# Tuning a helical minibinder against an FMN reductase-like protein

The target, an NADPH-dependent FMN reductase-like domain-containing protein from ecological metagenomes: MAKIVIVQGSLNPESKTAVVVEEAEKVLKTRNIEFETLDLRSLKLQFCDGRNLADYNEDMQQAYRILESADAFIFAMPVYCWSMSGVVKNLIDITAGALENKVAGILCNAGGNRSFMSSADLINVLYYESGVMTVHPVVYTSTEDFEDGKLVAQKPLAKIPTMVTALMKQVGGKN

The starting binder, 73 residues long: SEEIRERYKKLAEESVERLLEFQEENGLKPPSEEEAEIEKEDLLRFMIRVFSQGLDPDRNFELLKKLMLDFFN

The site centred on a helical stretch of the target presenting nonpolar Phe116, Met117, Ala120 and Ile123, along with Asp121, Asn124, Tyr127 and Tyr128. Around it lay Trp82, Asn113, Arg114, the loop from His136 to Val138, Tyr140, Lys155 and Lys159. Below, residues numbered 82 or higher belong to the target, and lower numbers to the three-helix binder.

All structures and binding effects here are computed predictions that would need confirming by experiment. Each variant was built from the running best, initially the starting design, and compared with it.

## 1. Leu19Asn

Leu19, in the binder's first helix, packed against the target's Asn113 and Phe116. With asparagine there, the design ranked worse and had no reliably predicted pose. Asparagine is close to leucine in size but polar, so it probably made a poor partner for the phenylalanine ring.

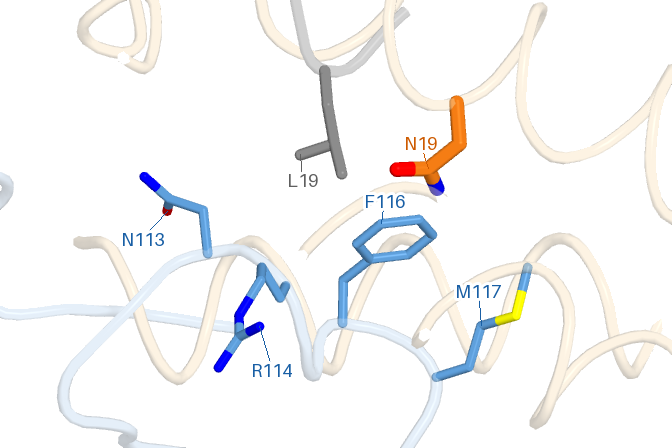
Leu19Asn overlaid on the earlier pose near Asn113, Arg114, Phe116 and Met117, with the old side chain gray, the new one orange and target residues blue. Throughout, dashed lines are the polar contacts of just the one model drawn; some don't hold up in repeat predictions, and the text doesn't count them.

## 2. Leu19Ile/Leu43Arg/Arg59Asn

Besides Leu19, this variant changed Leu43, which rested on Trp82 from helix 2, and Arg59, which hydrogen-bonded to Asn124 and lay against Tyr127 from helix 3. It ranked worse, and its placement on the target was uncertain. Arginine put a charge at a nonpolar contact, while asparagine may have lacked the reach of Arg59. Any of the mutations could have contributed.

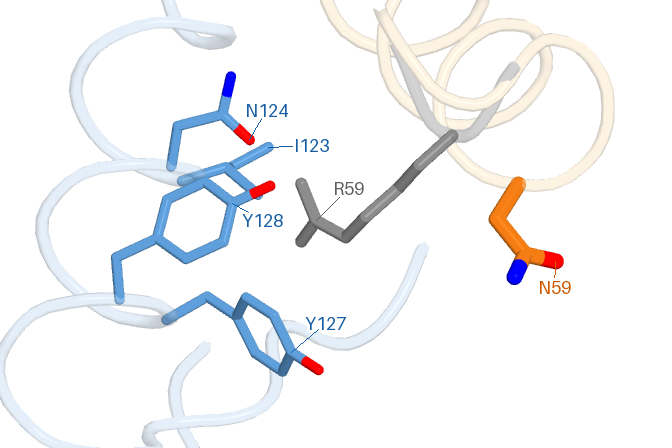
Arg59Asn overlaid on the earlier pose, beside Ile123, Asn124, Tyr127 and Tyr128.

## 3. Leu19Ser/Met68Ile

Leu19 and helix 3's Met68 both leaned on the target's Phe116. Replacing them together gave a design that ranked worse, with no dependable binding geometry. Small, polar serine and stiff, branched isoleucine may have covered that ring less well than the original pair.

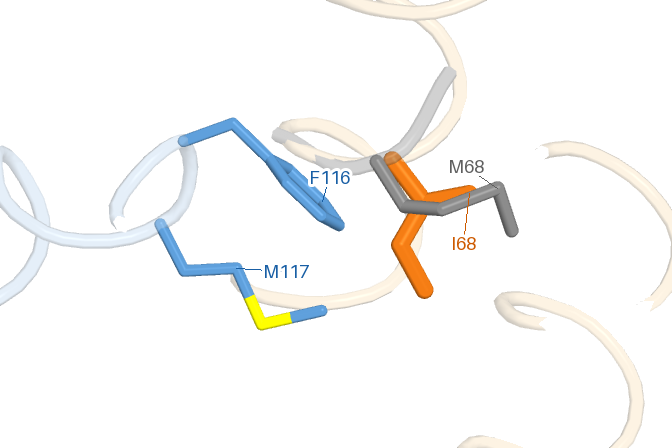
Met68Ile with the target's Phe116 and Met117.

## 4. Leu19Lys/Leu43Val

These two leucines served different aromatic residues, Leu19 touching Phe116 and Leu43 touching Trp82. The variant ranked worse, and no convincing complex emerged. Lysine brought a positive charge near Phe116 and Arg114, and valine shortened the reach toward Trp82. Either could have hurt.

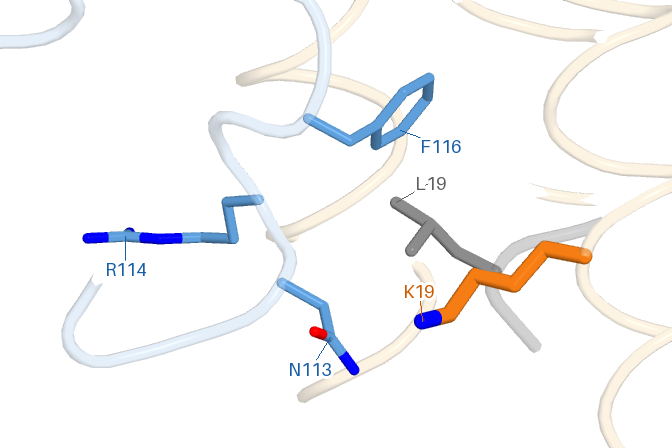
Leu19Lys near Asn113, Arg114 and Phe116.

## 5. Leu67Tyr/Phe72Leu

Leu67 sat in the middle of helix 3's contact face, against Met117, Ala120 and Val138. Phe72 packed on Phe116 and hydrogen-bonded to Lys155 through its backbone. This pair of mutations ranked worse and left the pose unresolved. Tyrosine may have been too bulky for the space Leu67 filled, while leucine at 72 gave up an aromatic pairing.

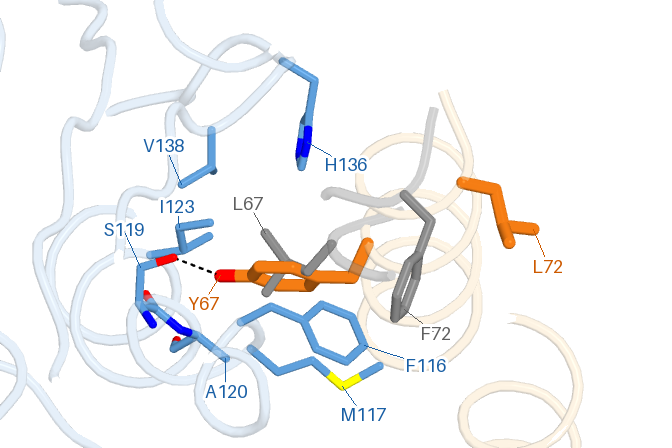
Leu67Tyr and Phe72Leu among Phe116, Met117, Ala120, Ile123, His136 and Val138.

## 6. Phe22His/Asp56Thr

Phe22 in helix 1 touched Asn113, and Asp56, in the loop before helix 3, only grazed Tyr128. The design ranked worse after the exchange, without a trustworthy pose. Histidine is more polar than phenylalanine, and aspartate often helps a turn hold its shape, so the cost may have lain partly within the binder.

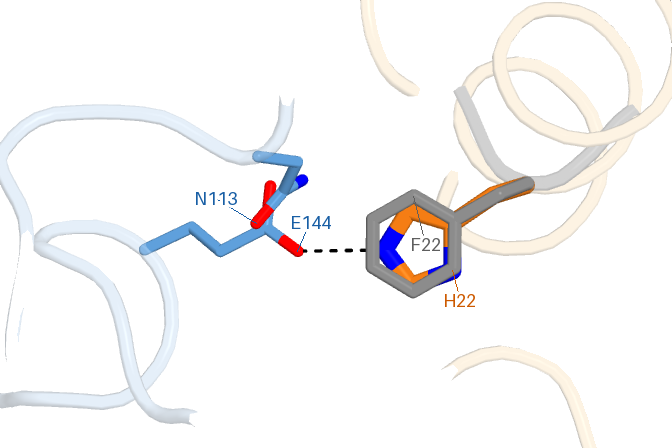
Phe22His beside the target's Asn113 and Glu144.

## 7. Phe22Leu/Asp56Trp

The same positions, next to Asn113 and Tyr128, now received nonpolar side chains. This combination also ranked worse and could not be placed with confidence. Offering Tyr128 a large aromatic neighbour brought no evident reward, though the loss of Phe22 clouded that reading.

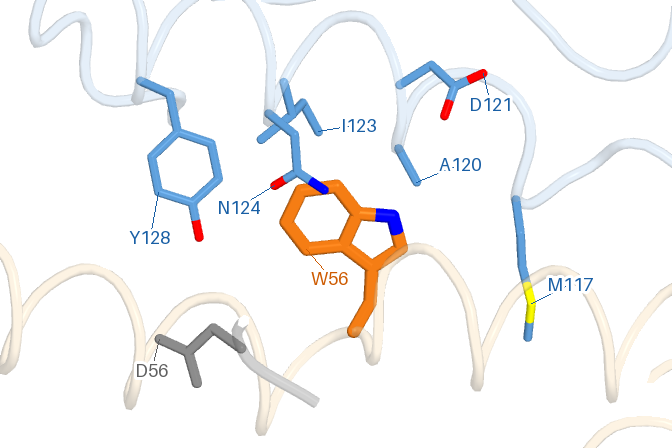
Asp56Trp overlaid on the earlier pose, with Asp121, Ile123, Asn124 and Tyr128 among the target residues drawn.

## 8. Arg5Lys/Arg59Tyr/Leu69Pro

Arg5 in helix 1 and Leu69 in helix 3 had no consistent target contact, whereas Arg59 engaged Asn124 and Tyr127. The triple mutant ranked worse, its pose uncertain. Proline cannot donate a backbone hydrogen bond and may have distorted the end of helix 3, though losing Arg59 was another plausible cause.

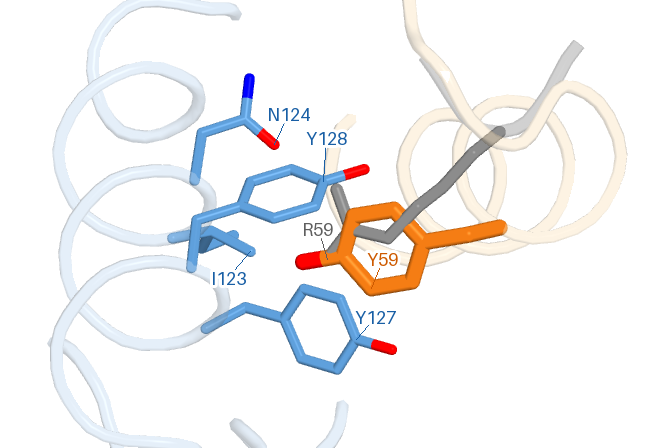
Arg59Tyr next to Ile123, Asn124, Tyr127 and Tyr128.

## 9. Leu19Met/Glu39Arg/Leu63Asp

Alongside Leu19, these mutations replaced Glu39, which lay against Arg114, and Leu63, which covered Ala120 and Ile123. The result ranked worse, with no reliable model of the complex. Arginine at 39 would face a like charge, and aspartate at 63 would press a carboxylate onto nonpolar surface. With those liabilities present, little could be learned about methionine at 19.

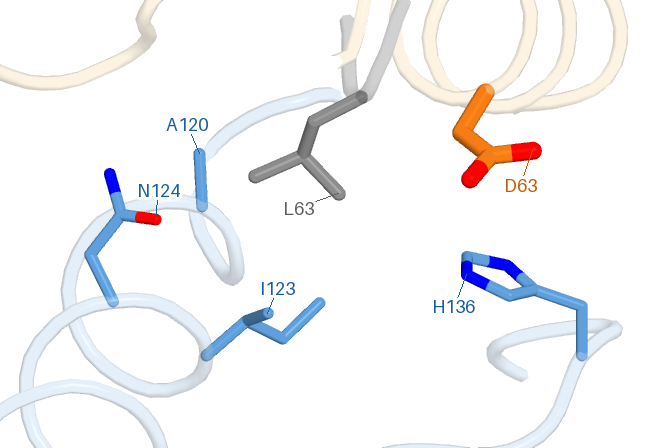
Leu63Asp overlaid on the earlier pose, near Ala120, Ile123, Asn124 and His136.

## 10. Phe61Val

Phe61 belonged to helix 3 but made no lasting contact with the target. With valine in its place, the design ranked better and became the running best.

Val61 did not touch the target either, yet contacts shifted elsewhere. Leu43 gained packing on Met117, Arg49 formed a salt bridge with Asp121, and Leu55 met Asn124. Meanwhile Leu19 and Phe22 left Asn113, and Glu39 left Arg114. The smaller side chain perhaps let the helices settle differently against the site.

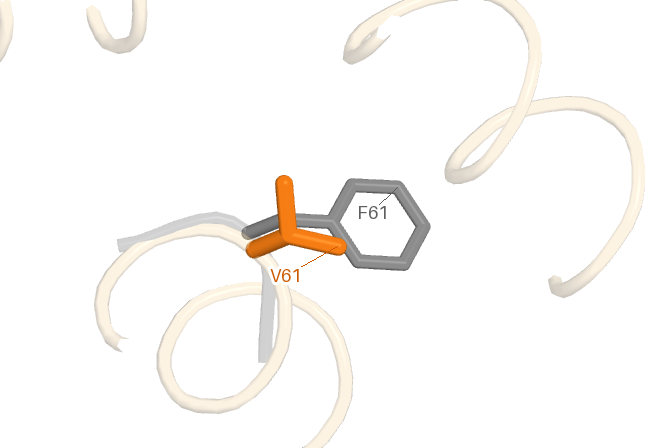
Phe61Val, with no target residue close enough to be drawn.

## 11. Ile38Glu

In the new running best, helix 2's Ile38 packed against Arg114. Glutamate at this position ranked worse.

Despite its complementary charge, Glu38 made no persistent target contact. Leu43 also lost Met117, while helix 1 returned to Met117 through Leu11 and to Asn113 through Leu19 and Phe22. The mutation apparently gave up packing without securing a salt bridge in return.

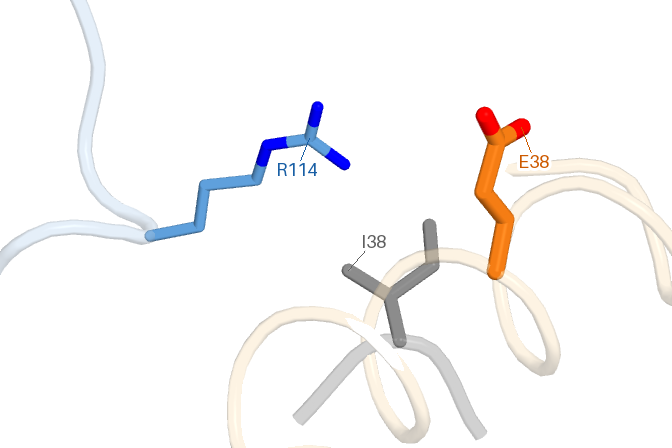
Ile38Glu and the target's Arg114.

## 12. Leu64Ile

Leu64, on helix 3, packed on Met117. Its isomer isoleucine ranked worse.

Ile64 only brushed Met117. Met47 picked up that residue, but the Leu43–Met117, Arg49–Asp121 and Leu55–Asn124 contacts disappeared. Branching closer to the backbone probably spoiled a close fit, even though the side chain stayed just as large and nonpolar.

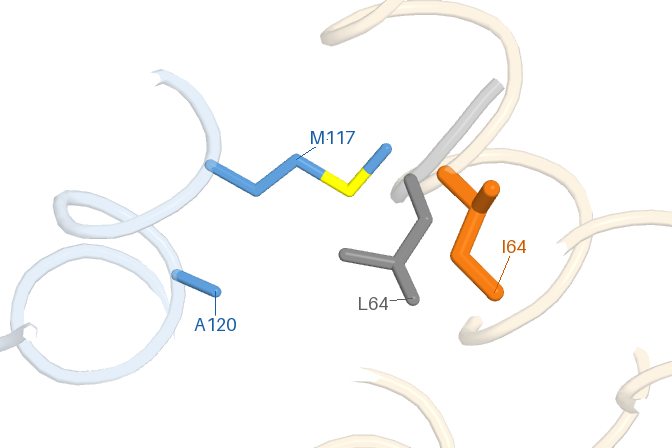
Leu64Ile beside Met117 and Ala120.

## 13. Ser15Tyr/Ile38Glu/Phe72Tyr

Ser15 in helix 1 had no stable target contact by this stage. Ile38 lay on Arg114, and Phe72 still held Phe116 by its ring and Lys155 by its backbone. Together the mutations ranked far better, and all were carried into the running best.

Tyr15 stayed clear of the target, Glu38 packed on Arg114, and Tyr72 kept the contacts of Phe72. Leu55 lost its packing on Asn124. These contacts did not explain so large a gain. Since Ile38Glu alone had ranked worse, one or both tyrosines likely mattered, but neither was tested separately.

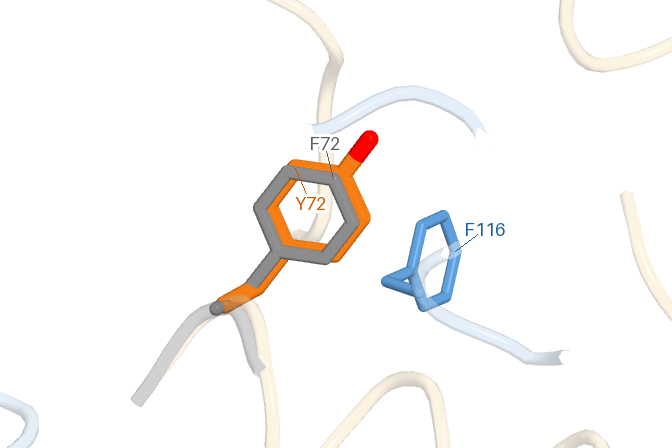
Phe72Tyr against the target's Phe116.

## 14. Met68Tyr/Tyr72Asp

Met68 and Tyr72 both packed on Phe116, with Tyr72's backbone also bonded to Lys155. This variant ranked far worse, and the pose was no longer well defined. Aspartate replaced a ring with a charge beside Phe116, and tyrosine at 68 may have crowded the same patch. Their effects could not be separated.

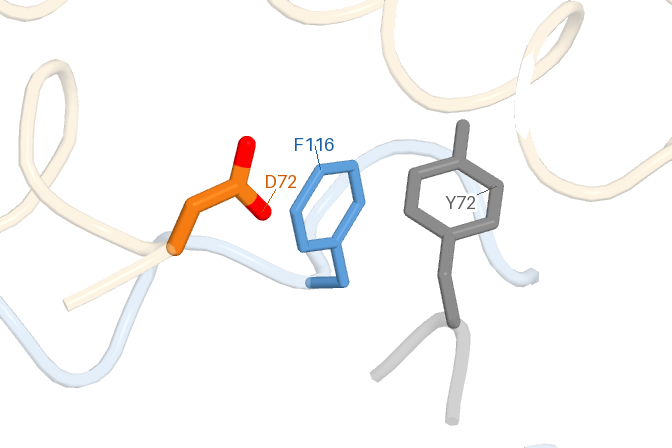
Tyr72Asp overlaid on the earlier pose, beside Phe116.

## 15. Glu35Asp/Met47Phe

Neither Glu35 nor Met47, both in helix 2, touched the target consistently in the running best. The double mutant ranked better and took over that role.

The new side chains also made no steady contact, but Glu38 and Glu41 now formed salt bridges with Arg114, and Glu39 packed on Met117. Asp70 lost its packing on Val138. One or both mutations may have adjusted helix 2 so that its acidic residues met the arginine.

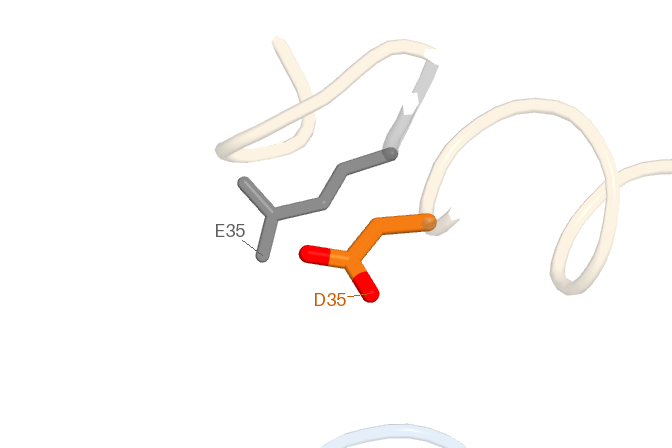
Glu35Asp, with no target residue near enough to appear.

## 16. Asp56Val

Asp56 now hydrogen-bonded to Tyr128 through its backbone. Valine there ranked far worse and yielded no credible pose. Although valine has the same backbone atoms, its branched, nonpolar side chain may not have supported the loop's shape. That would fit the earlier threonine and tryptophan variants, although those also changed Phe22.

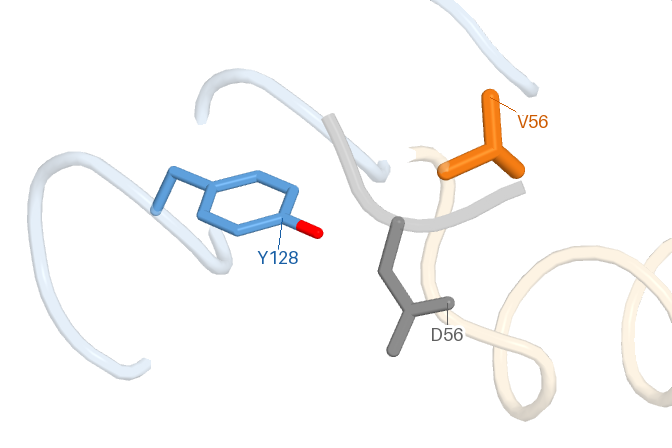
Asp56Val overlaid on the earlier pose, next to Tyr128.

## What the predictions favor

The best design overall came from variant 15 and carried Ser15Tyr/Glu35Asp/Ile38Glu/Met47Phe/Phe61Val/Phe72Tyr. It ranked far better than the start, with a confidently predicted interface.

Its sequence: SEEIRERYKKLAEEYVERLLEFQEENGLKPPSEEDAEEEKEDLLRFFIRVFSQGLDPDRNVELLKKLMLDFYN

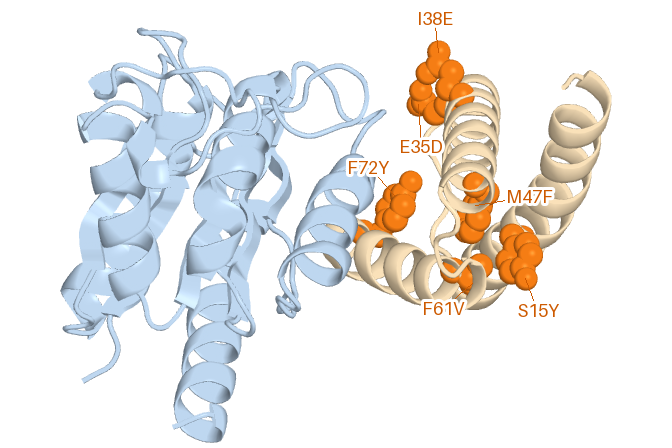
The final complex, with the target pale blue, the binder pale orange and side chains that differ from the start as orange spheres.

The predictions favored a nonpolar centre supplied by helices 2 and 3. Leu43, Leu63, Leu64, Leu67 and Met68 covered the patch formed by the target's Phe116, Met117, Ala120 and Ile123. Aromatic rings completed it, with Phe46 on Trp82 and Ala120, and Phe71 and Tyr72 on Phe116.

Around that centre, the models favored matched polar partners. Acidic Glu38, Glu41 and Asp42 paired with Arg114, despite the like charge of nearby Arg45, and Arg49 paired with Asp121. Arg59 and Asn60 hydrogen-bonded to Asn124, Asp70 bonded to His136 and the Val138 backbone, and the binder's C-terminal backbone engaged Lys155 and Lys159.

The clearest changes to avoid were valine at 56, isoleucine at 64 and, in the starting design, asparagine at 19. Variants that put charge on the nonpolar patch or proline in helix 3 also ranked worse, though always with other mutations present. Positions off the interface deserved attention too: every improved variant changed at least one, and glutamate at 38 found its salt bridge only after other residues had changed.